Designing a minibinder for a Gordonia regulator of ribonuclease activity B domain

The surface that the binder covers on this target, a regulator of ribonuclease activity B domain-containing protein from Gordonia, consists mostly of loops, with contributions from helix and strand. It is strongly acidic, but valines, leucines and prolines offer nonpolar footholds, and some backbone groups are available for hydrogen bonding.

The target sequence is: MTSDTPGTSGLRHKLGRLFGSTARAVRVPNVDDDDLHVIVRSDDDATASSTVLEAAGFDSDRKVVLRHLLELPETALDDAAASAALEGYSEGEVLPDDPAPSDGGLLLALVRVQSVDARTVSQERSRIASLASRSGGRGLGWALLDVPVASSTDTRR

The starting design, a helical minibinder of 66 residues, is: PPLTPAQRRRFRRSLRRYQEYTEAFIEAGESRPAIRALIVQALRWARFLGDEASIAESERQLRALA

Co-folded model of the target and the binder:
Amino acid sequence: MTSDTPGTSGLRHKLGRLFGSTARAVRVPNVDDDDLHVIVRSDDDATASSTVLEAAGFDSDRKVVLRHLLELPETALDDAAASAALEGYSEGEVLPDDPAPSDGGLLLALVRVQSVDARTVSQERSRIASLASRSGGRGLGWALLDVPVASSTDTRR
Amino acid sequence: PPLTPAQRRRFRRSLRRYQEYTEAFIEAGESRPAIRALIVQALRWARFLGDEASIAESERQLRALA
């Protein structure tokens, strides 16, 4: 197996600037980054993590922001957020495309940076589902967020 | 612990979004529970920031919905 890498300057020009599902972020994201965007989204808890990740073409070897969305009774929201913080989750932003809460419920977004694959996403979904159930609420789905992809390796021009 | 500058920017963005959504939902005539949910979220983010003016406004809005 030979590497025909675009390491030479001339070759990088021929390969262009952007590759769809093979594009990768150049830095590790932080939950506080203001340029995070959704790269994978599942709006129900019934679809298997592997099915969602495969459909998105997600590469499983880098860190991203894992996001869970919960609907909880107002009275449980702060305690649930505190419990999630013990597991390293921060409270994230509600996104424009999130569903509206049902009567009496509030949305809680929980975010954490980690490496993900189908197994680790499934483990965290189970942990968060347990938290939602103990809090009298339910999970509404999950997402992966990432920072913008580098436009090209020749940005020095 | 005190907020980092990045956390403070994120929290301000969240507060502004909830305030804007609240205004939009009121103008659109959305349901009282939906409007209330947005005001409660704005209040929570205002409290994370220590923004006393925003806290007072969200509390006033909640009382007006009661």

All structures and outcomes described here are computed predictions, and none comes from an experiment. Each mutant is made from, and compared with, the best design so far, which we call the template. Mutations are always in the binder, whose first two helices face the target.

We begin with Tyr21 to Trp in helix 1, where the tyrosine only grazes target Pro96. The sequence containing this mutation is predicted to bind much more tightly. The tryptophan rests against target Val94, Ala100 and Leu107, so its larger ring probably buries more nonpolar surface in this pose. Nearby, binder Arg17 trades its salt bridge to target Glu93 for contact with Val94. This mutant becomes the template.

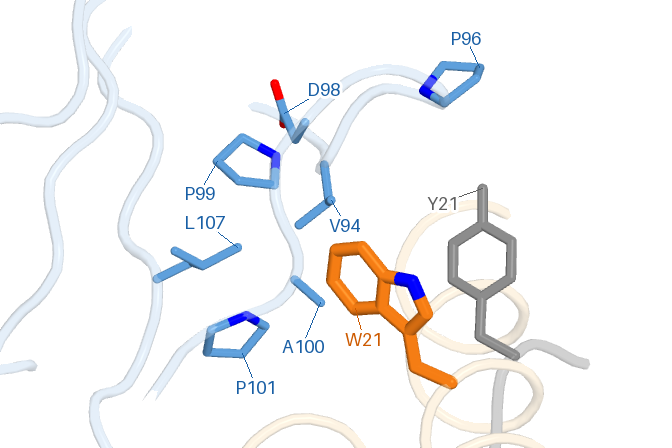
Tyr21 to Trp, with the old side chain in gray, the new one in orange, and target residues including Val94, Pro96, Ala100 and Leu107 in blue. These views use one predicted model apiece and draw its polar contacts as dashes; some don't hold up in repeat predictions, and the text doesn't count them.

The next mutant combines Arg13 to Lys and Arg17 to Met in helix 1. Arg13 forms salt bridges with target Asp34 and Glu93, while Arg17 lies against target Val94 and Pro96. Swapped into the template, the pair greatly impairs predicted binding. The lysine hardly reaches either carboxylate, and the methionine keeps only Val94. The lost salt bridges may matter in this pose, but the two mutations cannot be judged separately. Neither is kept.

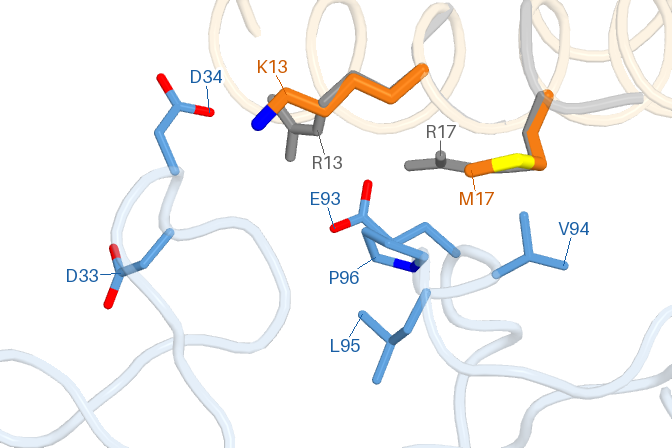
Arg13 to Lys and Arg17 to Met, with target Asp34, Glu93, Val94 and Pro96.

In helix 2, consider Pro33 to His with Arg44 to Ile. The proline brushes target Gly104, and the arginine lies on target Leu77 while pairing with Asp78 and Glu91. Under these mutations, modelled binding is far worse, and the template stands. His33 settles against Gly104, but Ile44 makes only a glancing contact with target Leu106. A short, uncharged side chain cannot replace the arginine's salt bridges, which is the likelier source of the loss.

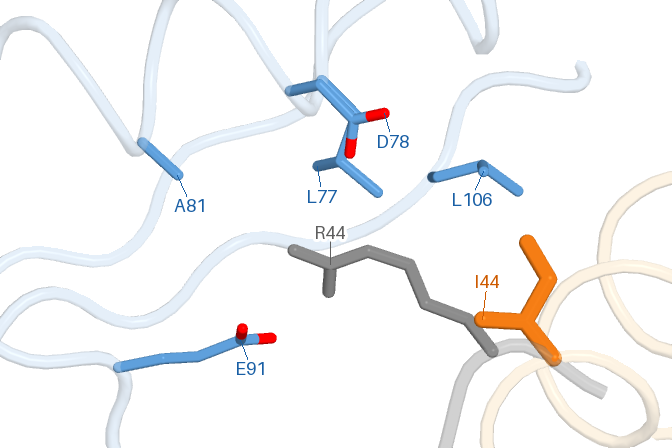
Arg44 to Ile, with target Leu77, Asp78, Glu91 and Leu106.

Trp45 to Arg changes a helix 2 residue that leans on target Glu91. This mutant probably binds much worse, according to the prediction, and is set aside. The arginine does form a salt bridge with Glu91 and a hydrogen bond to the target backbone at Gly92, but the binder shifts and the contacts of helix 1 are reshuffled. The ring may help seat the binder in a way that a complementary charge cannot.

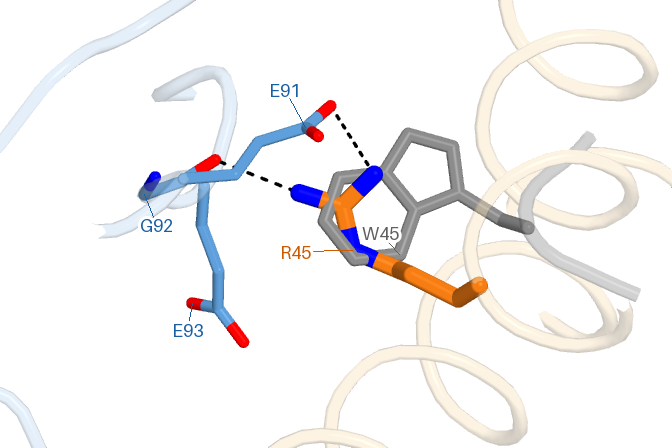
Trp45 to Arg, with target Glu91, Gly92 and Glu93.

Now take Arg17 to Asp in helix 1 with Ala37 to Asn in helix 2. The arginine touches target Val94 and Pro96, and the alanine touches target Gly104. At first look, the pair seems to help predicted binding. The pose shifts, and Asn37 fits against target Pro101 and Leu107, hydrogen bonding to the leucine's backbone. Binder Ser14 and Tyr18 gain hydrogen bonds to target Glu93 and the Val94 backbone, respectively. These gains may outweigh the apparent costs: Asp17 sits against the like charge of Glu93, and binder Arg9 and Arg13 lose their salt bridges. The credit belongs to the pair, and both mutations enter the template.

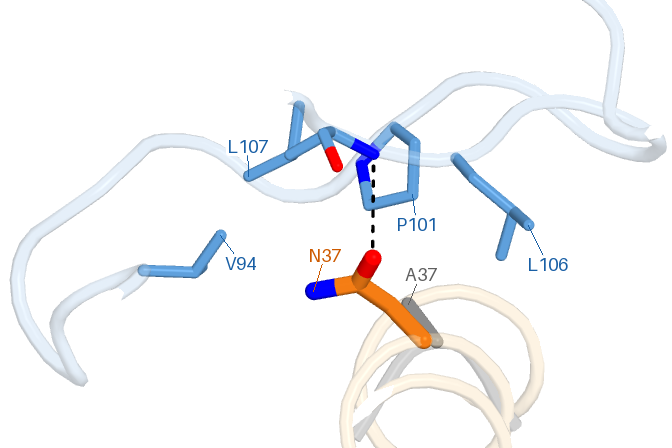
Ala37 to Asn, with the old binder laid onto the new pose near target Val94, Pro101, Leu106 and Leu107.

Ser14 to Val and Tyr18 to Phe come together in helix 1. The serine hydrogen bonds to target Glu93, and the tyrosine lies over target Glu93 and Val94, bonding to the valine's backbone. This mutant is expected to bind far more weakly than the template and is dropped. It cannot be placed reliably on the target, so its contacts are unknown. Both mutations remove a hydroxyl group, which suggests that polar groups matter at one or both sites.

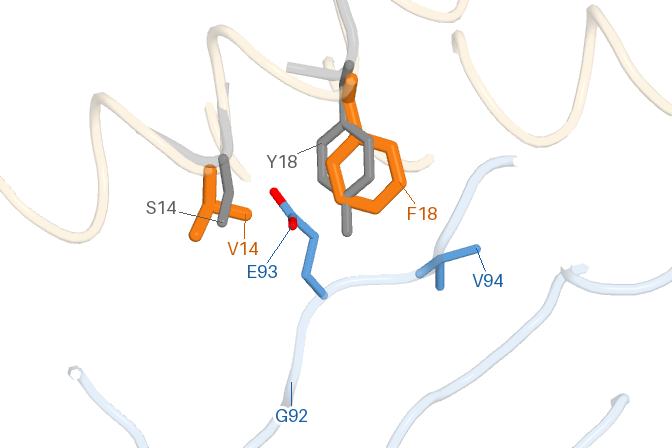
Ser14 to Val and Tyr18 to Phe, laid onto the earlier pose beside target Gly92, Glu93 and Val94.

Gln41 to His alters a helix 2 residue that hydrogen bonds to the backbone of target Leu107. The sequence containing it is predicted to bind about as tightly as before. Histidine preserves that bond and adds contact with target Val94, so either side chain can apparently do the job. The template keeps glutamine.

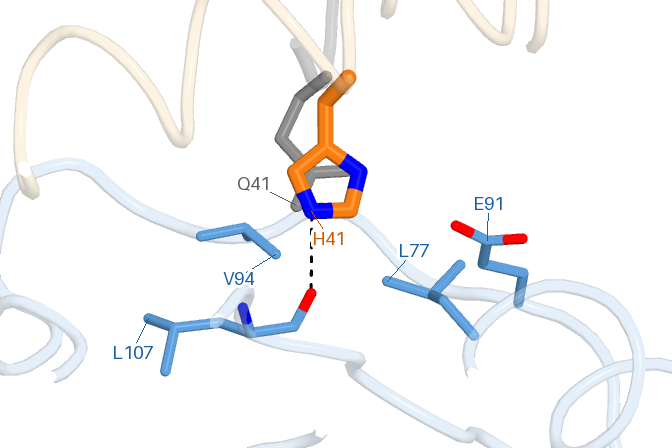
Gln41 to His, with target Leu77, Glu91, Val94 and Leu107.

Another mutant pairs Arg10 to Glu with Arg44 to Ile. Arg10, in helix 1, forms a salt bridge with target Asp32 and a hydrogen bond to the Glu91 backbone, while Arg44 bridges target Asp78 and Glu91. Introduced into the template, these mutations severely impair computed binding and are discarded. No dependable pose emerges. Plausibly the salt bridges of both arginines are missed, and Asp32 may also repel the new glutamate.

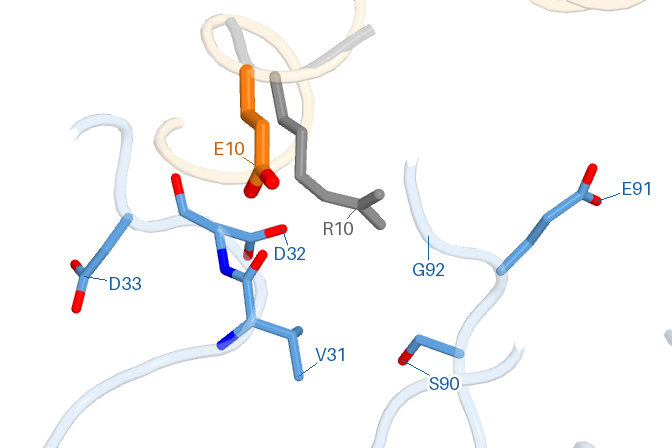
Arg10 to Glu, superimposed on the earlier pose near target Asp32, Asp33 and Glu91.

Glu23 to Arg reverses a charge in helix 1, at a position with no lasting target contact. Under this mutation, predicted binding is essentially unaffected, and the template is unchanged. The arginine finds no steady partner either. Positive charge away from the interface seems to offer little, even against an acidic target.

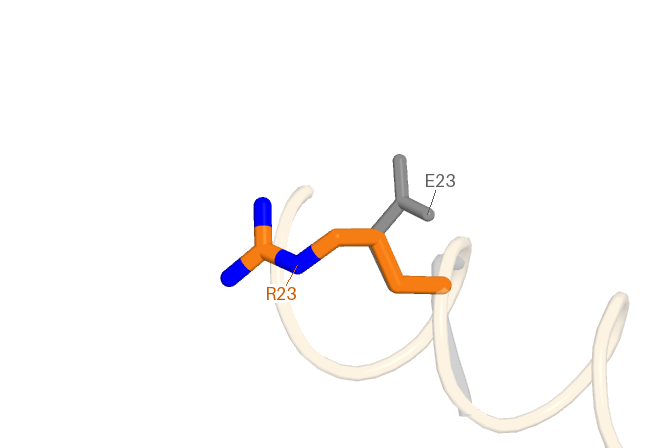
Glu23 to Arg, with no target residue near enough to be drawn.

Next come Arg10 to Pro and Asn37 to His. The arginine engages target Asp32 and the Glu91 backbone, and the asparagine engages target Pro101 and Leu107. This mutant probably binds far worse, as modelled, and is not retained. Its placement is uncertain, but proline cannot form a salt bridge and tends to disrupt a helix, while histidine may not fit the asparagine's site. Either could be responsible.

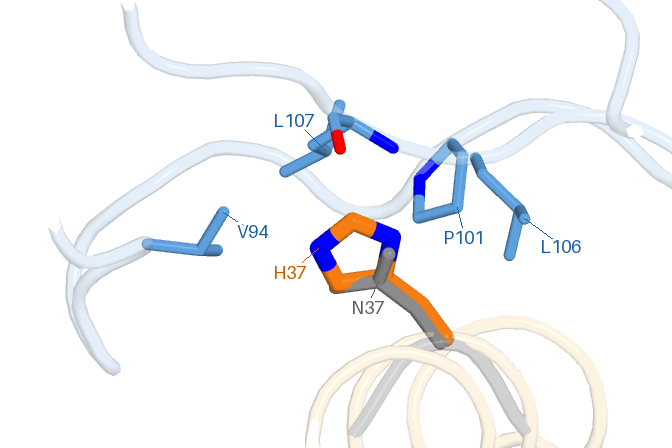
Asn37 to His, laid onto the earlier pose near target Val94, Pro101 and Leu107.

Asn37 to Met with Arg44 to Lys changes the helix 2 residues that reach the target's Leu107 backbone and its Asp78 and Glu91 carboxylates. In brief, the pair seems to hurt predicted binding badly, so the template stays. Without a trustworthy pose we can only infer why. Methionine lacks the amide of asparagine, and lysine keeps the charge of arginine but lacks the broad guanidinium group that can span neighbouring carboxylates.

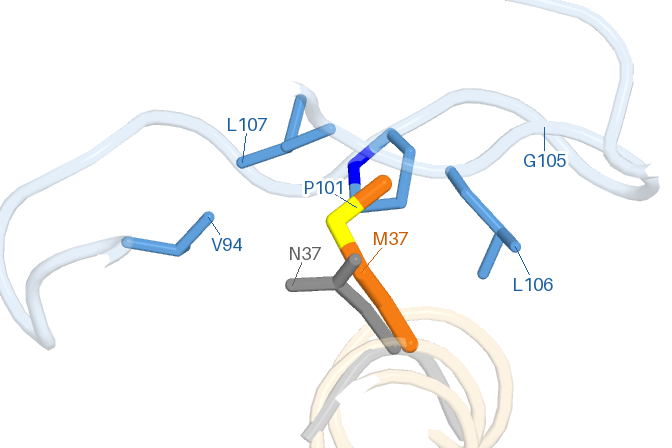
Asn37 to Met, overlaid on the earlier pose near target Pro101, Leu106 and Leu107.

Trp21 to Tyr restores the starting residue in helix 1. In the current pose, the tryptophan lies against target Glu93, Leu95 and Pro96. The mutant is expected to bind on par with the template. Tyrosine now sits properly on Pro96 and hydrogen bonds to Glu93, which may compensate for its smaller ring. The earlier advantage of tryptophan thus appears to depend on the pose and the surrounding sequence. Trp21 stays in the template.

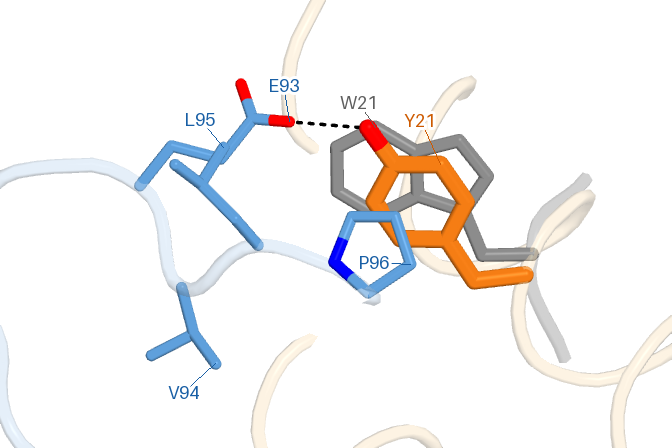
Trp21 to Tyr, with target Glu93, Val94, Leu95 and Pro96.

Consider Ser14 to Thr with Asn37 to Ile, replacing residues that hydrogen bond to target Glu93 and the Leu107 backbone. The sequence containing both is predicted to bind much more loosely and is left behind. No clear binding arrangement is found. Isoleucine has no side-chain hydrogen bond to offer, and both new residues are beta-branched, a shape that helices tend to disfavor. Either effect could contribute.

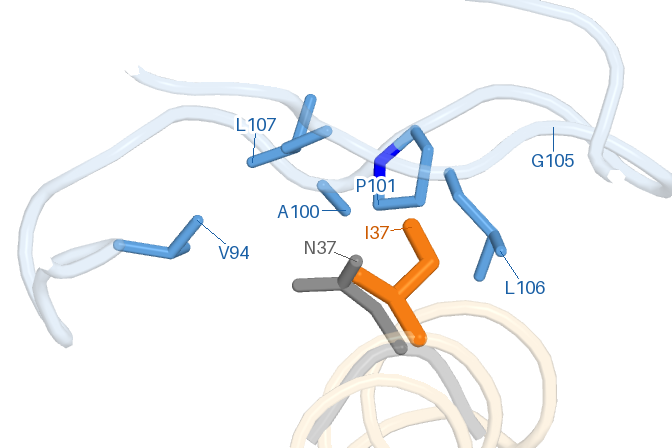
Asn37 to Ile, laid onto the earlier pose near target Val94, Pro101 and Leu107.

Arg10 to Gln and Arg44 to Gln replace the partners of target Asp32, Asp78 and Glu91 with neutral, polar residues. Swapped into the template, they sharply reduce modelled binding and are not carried forward. The pose is unresolved, but the result suggests that polarity alone cannot stand in for arginine at one or both positions.

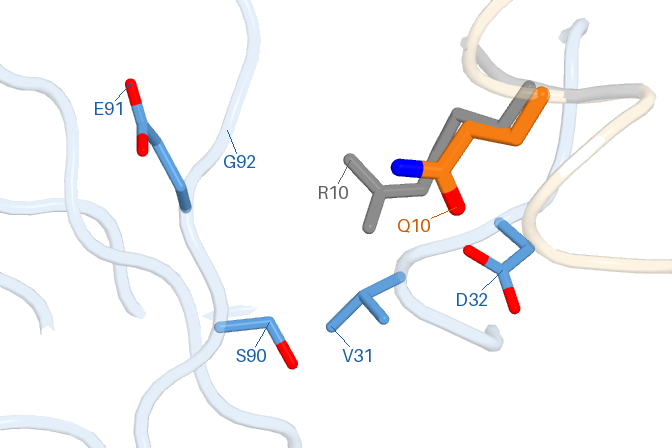
Arg10 to Gln, superimposed on the earlier pose near target Val31, Asp32 and Glu91.

Ser14 to Glu is paired with Ser58 to Ala. Ser14 hydrogen bonds to target Glu93, whereas Ser58, in helix 3, has no persistent contact with the target. Under these mutations, predicted binding is better, and both join the template. Glu14 lies against Glu93, bringing like charges together, and Ala58 has no steady contact, so the contacts do not explain the gain. Both new residues favor helices more than serine does and may stabilize the binder, but neither is tested alone.

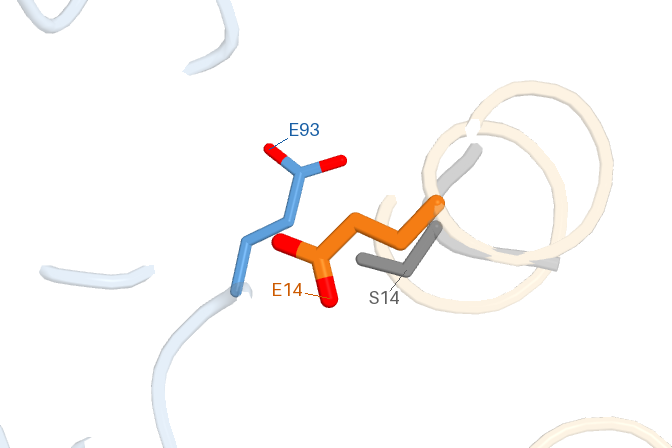
Ser14 to Glu, beside target Glu93.

In helix 2, Asn37 to Glu is combined with Val40 to Tyr. The asparagine contacts target Pro101 and Leu107, and the valine rests on target Leu106. By prediction, this mutant probably binds far worse, and the template is retained. It has no reliable pose. Glutamate cannot donate a side-chain hydrogen bond as asparagine can, and tyrosine may be too bulky for the valine's place.

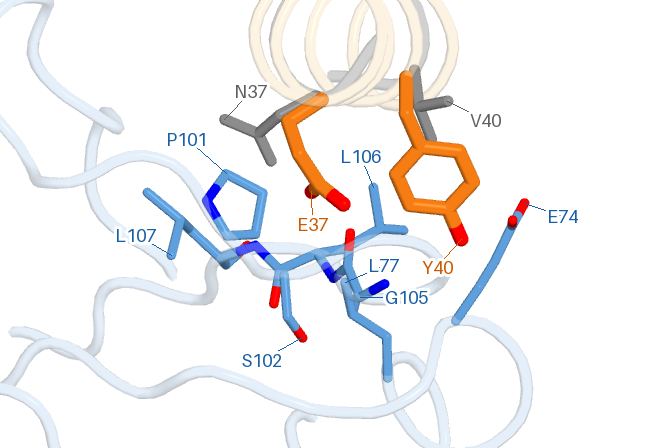
Asn37 to Glu and Val40 to Tyr, laid onto the earlier pose near target Glu74, Pro101, Leu106 and Leu107.

The best design overall carries Ser14 to Glu, Arg17 to Asp, Tyr21 to Trp, Ala37 to Asn and Ser58 to Ala. It is predicted to bind far better than the starting design, and its interface is modelled with confidence.

Its sequence is: PPLTPAQRRRFRRELRDYQEWTEAFIEAGESRPAIRNLIVQALRWARFLGDEASIAEAERQLRALA

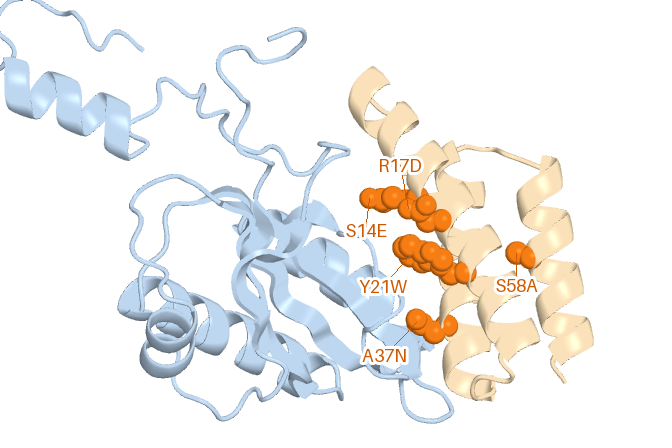
The whole final complex, with the target in pale blue, the binder in pale orange, and the side chains that differ from the start as orange spheres.

Against this target, the predictions favor arginines placed directly at carboxylates: binder Arg10 at target Asp32, and binder Arg44 at target Asp78 and Glu91. Every mutant that replaces either fares much worse, even with lysine at 44, although each carries a second mutation. Binder Arg36 also pairs with target Glu74, but its importance is untested.

They also favor side chains that hydrogen bond to the target's backbone, with binder Tyr18 reaching Val94, and binder Asn37 and either Gln or His at 41 reaching Leu107. For packing, the favored binders have Trp or Tyr at 21 against target Pro96, Val40 against target Leu106, and Trp45 against target Glu91.

The predictions argue against replacing binder Trp45 with arginine and, on the evidence of paired mutations, against His, Met, Ile or Glu at 37, beta-branched residues at 14, and loss of the Tyr18 hydroxyl. They give no support to adding positive charge indiscriminately, since Arg23 brings no clear benefit and the best design tolerates acidic residues at 14 and 17 beside target Glu93. What they favor is charge at specific sites, supported by backbone hydrogen bonds and well-seated aromatic rings.